Student: The target is an LpdD-like chaperone-like domain-containing protein from the Terrabacteria group, possibly just one domain of it.

Target sequence: MKHLSYEAGEGIYRVEADVLVLGRDISAAICGGDTPHIGAVALASPRMSLADKEKTSASASVICVTGHKEDELARAAALKLAARFSCQTTVVAGIHIDDATEDDIRVLWKNYEAVMAKILEDLGAHL

Starting nanobody, our first template: QVQLQESGGGLVQPGGSLRLSCAASGTTSGLYFMGWYRQAPGKERELVASIYFSDDTNYAESVEGRFTISRDNVKNTLYLQMNSLKPEDTAMYYCRDFLRDSWGQGTQVTVSS

This is the structural model for those sequences.
Amino acid sequence: MKHLSYEAGEGIYRVEADVLVLGRDISAAICGGDTPHIGAVALASPRMSLADKEKTSASASVICVTGHKEDELARAAALKLAARFSCQTTVVAGIHIDDATEDDIRVLWKNYEAVMAKILEDLGAHL
Amino acid sequence: QVQLQESGGGLVQPGGSLRLSCAASGTTSGLYFMGWYRQAPGKERELVASIYFSDDTNYAESVEGRFTISRDNVKNTLYLQMNSLKPEDTAMYYCRDFLRDSWGQGTQVTVSS
């Protein structure tokens, strides 16, 4: 079982992902901020896009921990990876900064996007 | 604290179109990860469309090919273009900012023959 690690940013803005390759499928944990945790889990499956038949899309189910809000972060990551690599994908997400300012949100989001871009660029070589 | 206000709902005949808007105020950093939900009477609220990561989008299967989500970060506004409307699309529609966990108050869409 291959284990890959990706990261972007520093300190409370650091976002990191650990990815396990499970045969042809993917399990990822994405965390960041000042209090890493389990906020939500998503499972996505690839499917043919209904809007563009030549494009792979995905469908996902999400379980969110009571009081946490990462459900759509987990869903979005799982959907993207499942569609890009045409495989079953699980994502556990936990990204939070207490009392985040507008600048905190901007920086954390940029780092999240950078981690996703690294995964999307690199992971295909390991599948 | 971001405030979200939906508009553009209304009564429309089957096969018609509507464009929903969600205006955001109280943000200087922009709208990054946004979605539209809907809730029909007696049903649970469901995610209809989302926009994220460099304008990537996702849609519920029931609306894919008919609805288009988009955003304008100059105007801080999220849109939902709804085409080929069906009676089953009748619901209260809400916008959500996922990063800030903020919801609008909703706009009613009614599709009736």

Where is the site?

Tutor: Mainly on the target's helices, where L73, A76, I105 and W109 offer a hydrophobic patch among charged residues such as D71, E72, K80, E102, K110 and E113. All structures and binding outcomes here are computed, not measured. Numbering runs sequentially along each chain, without an antibody scheme.

Student: What do T27N, F33Y and L99R do to the nanobody?

Tutor: Binder T27 hydrogen-bonds to target E102, F33 rests against E72, L73, A76 and W109, and L99 against I105 and W109. The mutant shows a large predicted loss. It has no reliable placement, perhaps because polar groups intrude on the hydrophobic patch.

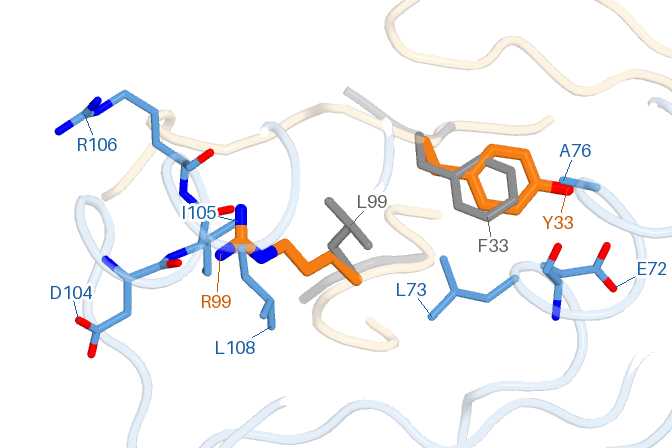
F33Y and L99R near target L73, A76 and I105, with old side chains gray, new ones orange and target residues blue. The close-ups each come from a single predicted structure, whose polar contacts are dashed; some don't hold up in repeat predictions, and the text doesn't count them.

Student: And Y32Q, S54H and R100Y?

Tutor: Binder Y32 covers target I105, R106 and W109, S54 grazes E113, and R100 forms a salt bridge with E102 and touches I105. Computed binding goes down. The pose is uncertain, but losing the ring at 32 or the charge at 100 could matter.

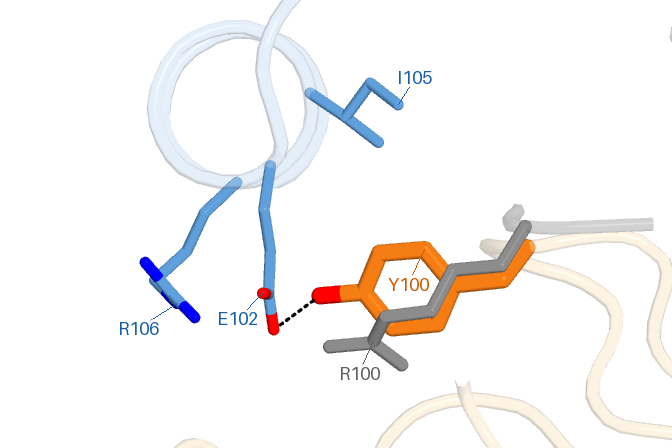
R100Y with target E102, I105 and R106.

Student: What about G30S, M34V and F53E?

Tutor: Binder G30 and M34 make no lasting contact, while F53 lies against target E113 and M116. This is computed to be strongly favorable and becomes the template. S30 and V34 stay uninvolved, and binder L47 gains contact with E72. E53 sits near the like-charged E113, so the contacts leave the gain unexplained.

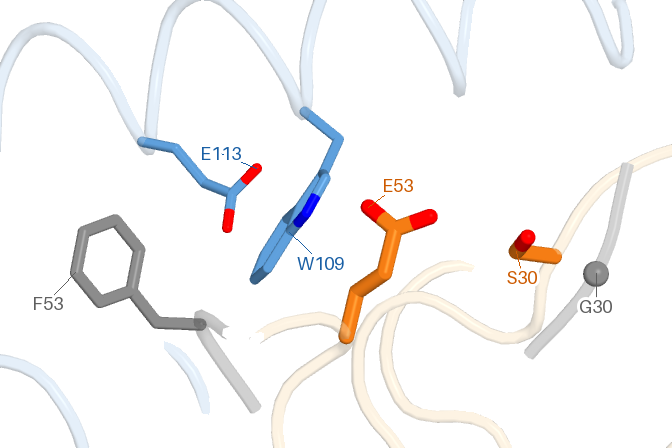
F53E and G30S with target W109 and E113.

Student: Suppose we make E53F, L99F and R100T?

Tutor: Binder E53 neighbors target E113, L99 touches L73, I105 and W109, and R100 pairs with E102. The predicted loss is large. F53 reaches W109, but F99 misses L73, T100 drops the salt bridge, and binder Y32 leaves I105 and W109. Both packing and charge pairing seem to suffer.

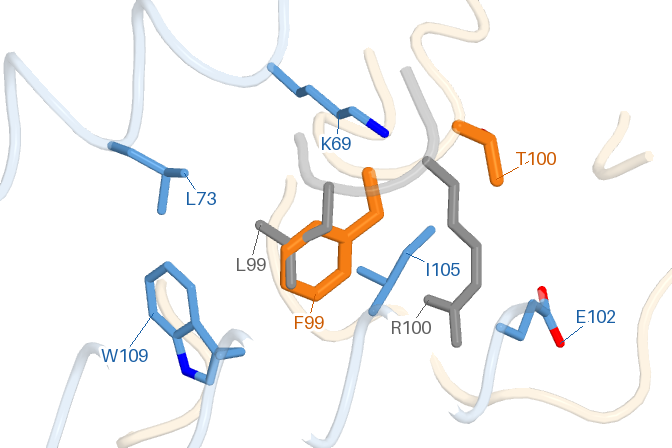
L99F and R100T with target L73, E102, I105 and W109.

Student: How do Y32L, F33I and Y52L fare?

Tutor: These binder rings all touch target W109, with Y52 also reaching A76 and K80. Replacing them is computed to be unfavorable. L32 keeps only R106, I33 only W109, and L52 meets W109 and E113. New polar contacts elsewhere apparently cannot offset the thinner coverage.

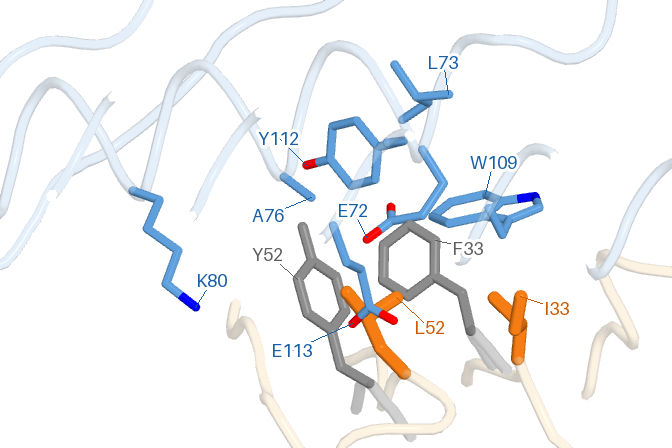
Y52L and F33I with target L73, A76 and W109.

Student: What of F33L, E53Y and Y59D?

Tutor: Binder F33 spans target E72, L73, A76 and W109, E53 is near E113, and Y59 brushes R47. Computed binding falls. L33 loses E72, while Y53 and D59 only skim the target. Leucine may be too small here, though removing the acid at 53 could also contribute.

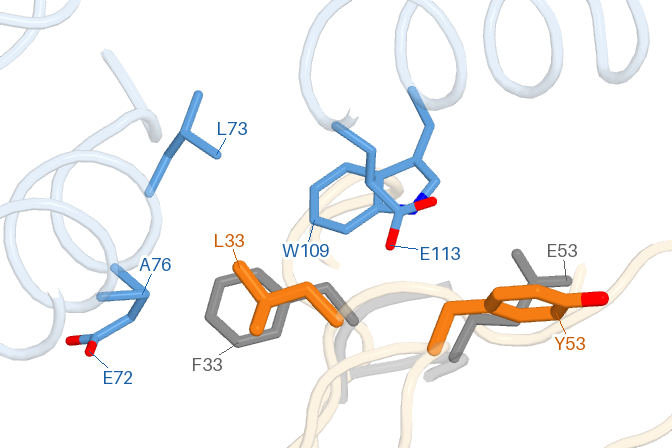
F33L and E53Y with target E72, A76, W109 and E113.

Student: And R96W alone?

Tutor: Binder R96, in CDR3, forms a salt bridge with target D71. The mutation is computed to be strongly unfavorable. W96 leans on E72 instead, and binder Y32 and F33 lose hydrophobic contacts. The charge pair probably helps seat the whole interface.

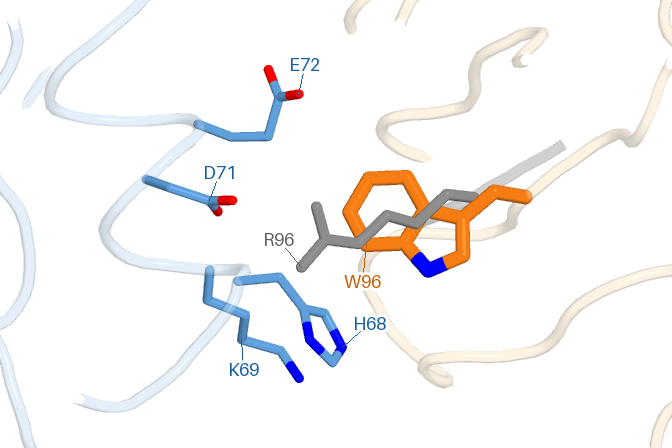
R96W with target D71 and E72.

Student: What happens with Y32H, S54T and F98L?

Tutor: Binder Y32 lies over target I105, R106 and W109, S54 skims E113, and F98 contacts E72. Computed binding goes down sharply. No dependable pose emerges, so blaming the smaller side chains at 32 and 98 is only a guess.

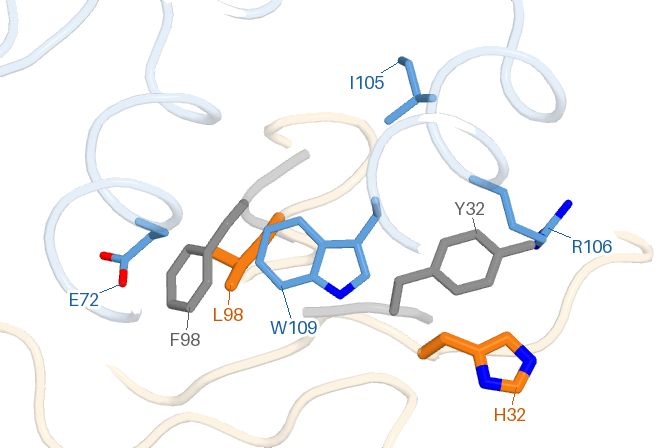
Y32H and F98L with target E72, I105, R106 and W109.

Student: How about T27K and D56I?

Tutor: Binder T27 hydrogen-bonds to target E102, and D56 pairs with K80. Together they give a large predicted loss. Neither new residue holds a contact, and binder Y32 slips off I105 and W109. Isoleucine cannot complement lysine's charge, which may be the cost.

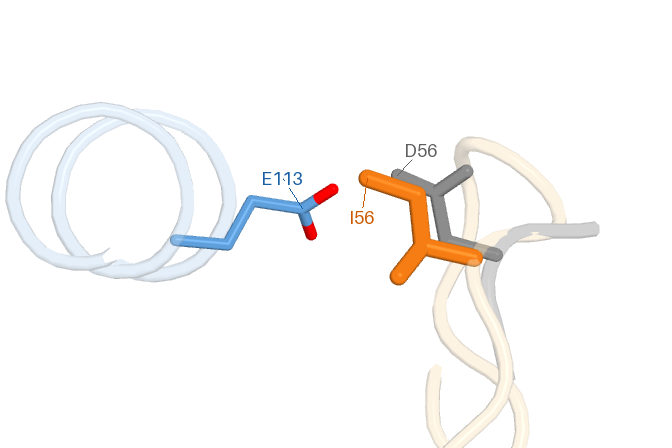
D56I with target E113.

Student: What does T57A do?

Tutor: Binder T57, in CDR2, has no persistent target contact. Computed binding goes up, and the template takes this mutation. A57 makes none either, but binder E64 gains a hydrogen bond to target S57. The effect is presumably indirect.

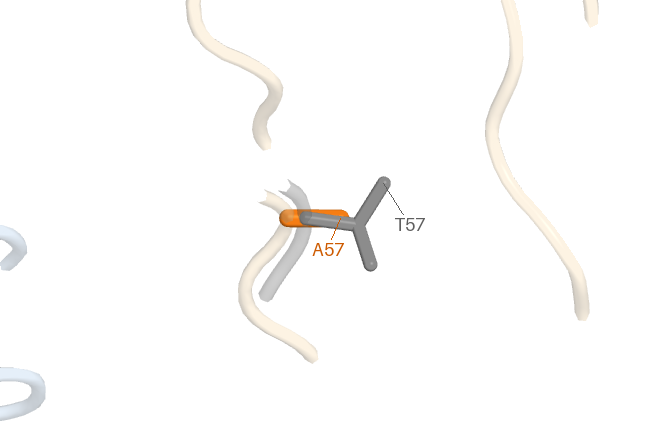
T57A, with no target residue close enough to draw.

Student: And S29T, R96F and D101Y?

Tutor: Binder S29 hydrogen-bonds to target E102, R96 pairs with D71, and D101 touches K69. The result is a predicted loss. Y101 retains K69, but T29 and F96 disengage. As with R96W, the missing salt bridge is a likely cause.

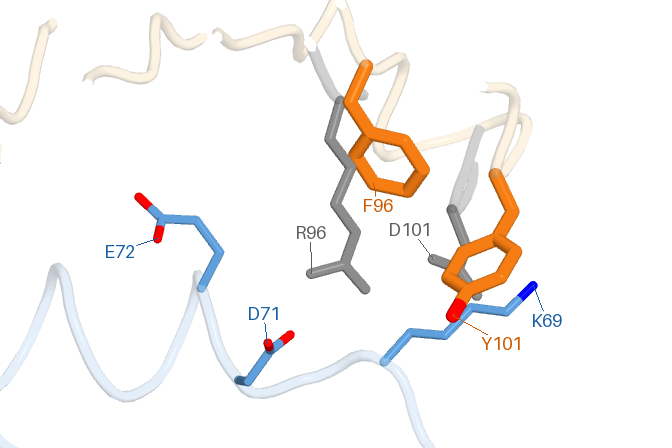
D101Y and R96F with target K69, D71 and E72.

Student: What follows from T28S, Y52T and E53K?

Tutor: Binder T28 holds no contact, and Y52 touches target A76 and W109 and hydrogen-bonds to Y112. E53, still near E113, now pairs with K110. Computed binding drops steeply. S28 hydrogen-bonds to E102, T52 keeps only W109, and K53 loses the salt bridge. A positive charge may sit poorly near K110.

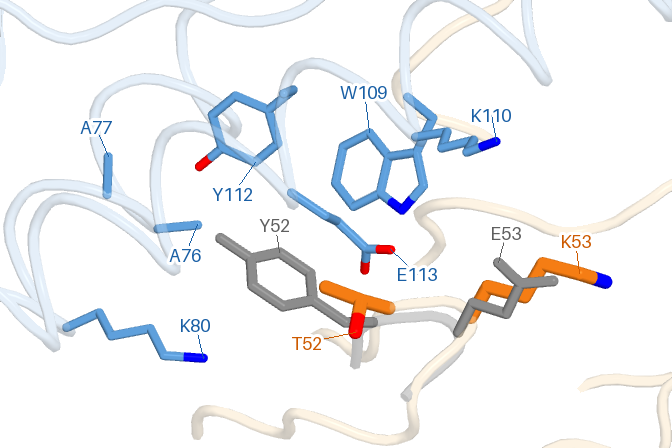
Y52T and E53K with target W109, K110, Y112 and E113.

Student: What about S29E and F98L?

Tutor: Binder S29 hydrogen-bonds to target E102, and F98 rests against E72. The pair is computed to be very unfavorable. E29 lands near the acidic D103, suggesting repulsion. L98 still touches E72, but binder L99 loses a backbone hydrogen bond to K69.

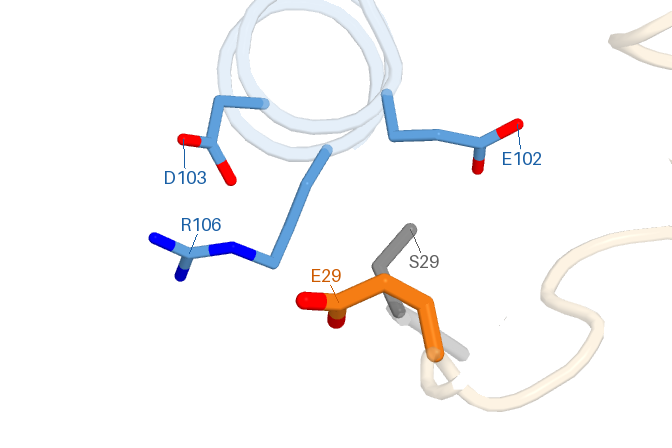
S29E with target E102, D103 and R106.

Student: And S30I with D55G?

Tutor: Neither binder residue engages the target consistently. There is a predicted gain, so both mutations join the template. I30 and G55 add no contacts to explain it, though loop shape might be involved.

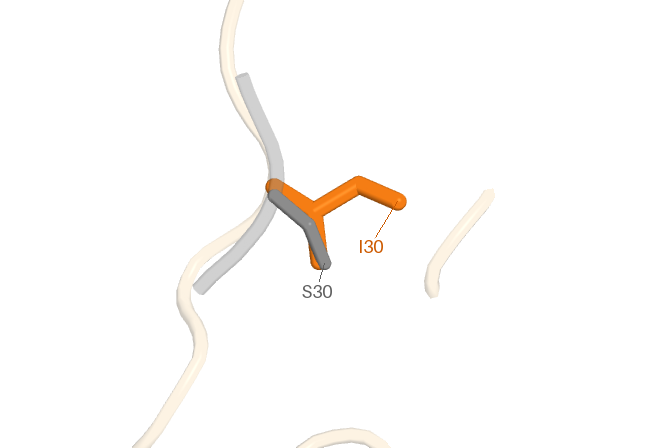
S30I, with no target residue near enough to show.

Student: How do Y32W, F98T and L99W do?

Tutor: Binder Y32 and L99 share target I105 and W109, L99's backbone bonds to K69, and F98 meets E72. The predicted loss is large. W32 trades I105 for K110, T98 keeps E72, and W99 reaches I95 but loses the K69 bond. The tryptophans may be too bulky.

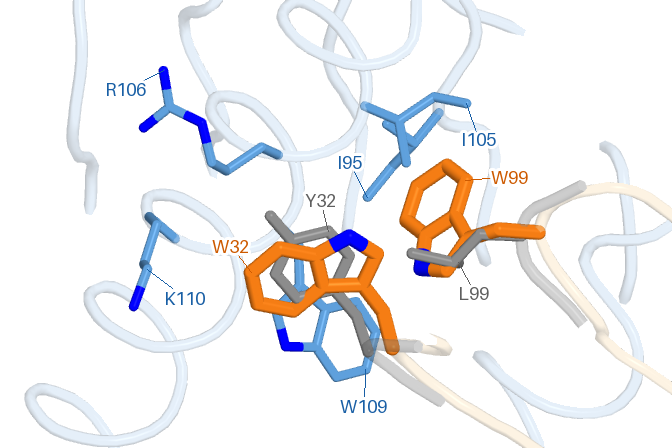
L99W and Y32W with target I95, I105, W109 and K110.

Student: What about S29T and L99D?

Tutor: Binder S29 bonds to target E102, while L99 bonds to K69 and lies against I105 and W109. Computed binding goes far down. The placement is unreliable, but burying aspartate against hydrophobic residues would plausibly be costly.

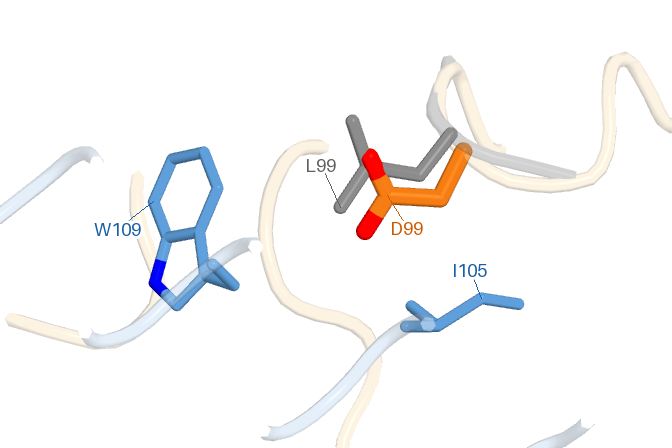
L99D with target I105 and W109.

Student: And Y32L, Y52L and N58S?

Tutor: Binder Y32 contacts target I105, R106 and W109, Y52 contacts A76, W109 and Y112, and N58 touches L79. This mutant is computed to be highly unfavorable. Its pose is unresolved, though shrinking all these side chains may leave too little contact.

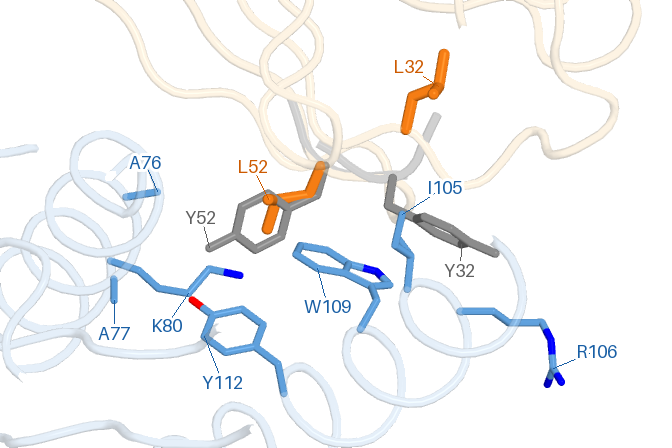
Y52L and Y32L with target A76, I105, W109 and Y112.

Student: What do T27K, Y52T and E53D give?

Tutor: Binder T27 now only grazes target E102, Y52 meets A76, W109 and Y112, and E53 lies near E113. Computed binding goes up, making this the template. K27 has no stable contact and T52 keeps W109. D53, though still near E113, hydrogen-bonds to W109 and pairs with K110. T27K and Y52T each appeared in a predicted loss, so context seems to matter, and aspartate's contacts may help here.

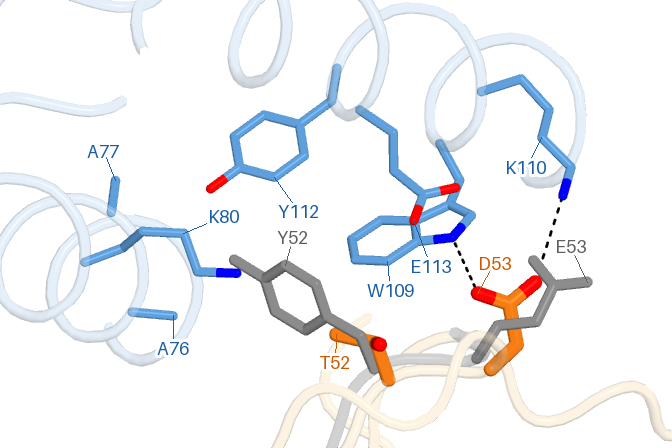
Y52T and E53D with target W109, K110 and E113.

Student: Which design is best overall?

Tutor: That one, with a large predicted gain over the start and a confidently modelled interface. It carries T27K, G30I, M34V, Y52T, F53D, D55G and T57A.

Final sequence: QVQLQESGGGLVQPGGSLRLSCAASGKTSILYFVGWYRQAPGKERELVASITDSGDANYAESVEGRFTISRDNVKNTLYLQMNSLKPEDTAMYYCRDFLRDSWGQGTQVTVSS

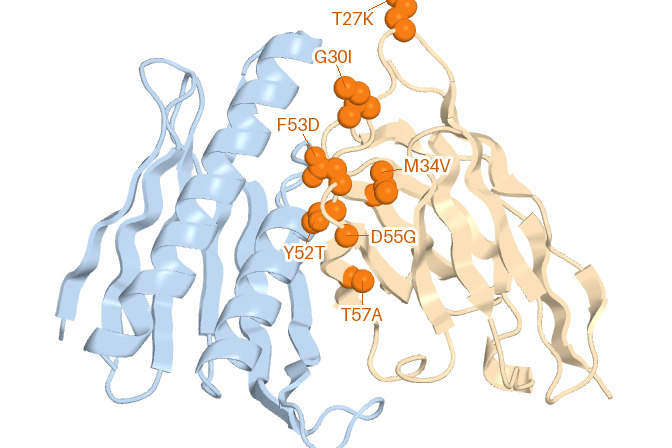
The final complex, with the target pale blue, the binder pale orange and side chains that differ from the start as orange spheres.

Student: So what does this target want?

Tutor: The predictions favor binder Y32, F33 and L99 over the target's L73, A76, I105 and W109, with F98 against E72. Every mutant altering them brings a predicted loss, although always alongside other mutations. Around that core they favor complementary charges: binder R96 for target D71, which has the most direct support, R100 for E102, D56 for K80, and an acid at 53 for K110. In the framework, binder Y37 hydrogen-bonds to target E72, while E61 and E64 pair with R47.

They also favor the changes away from the contacts, notably T57A, for unclear reasons. They argue against charge or extra bulk at binder position 99, smaller side chains at 32, 33 and 98, an acid at 29, lysine at 53, and trading the salt bridges for hydrophobic residues.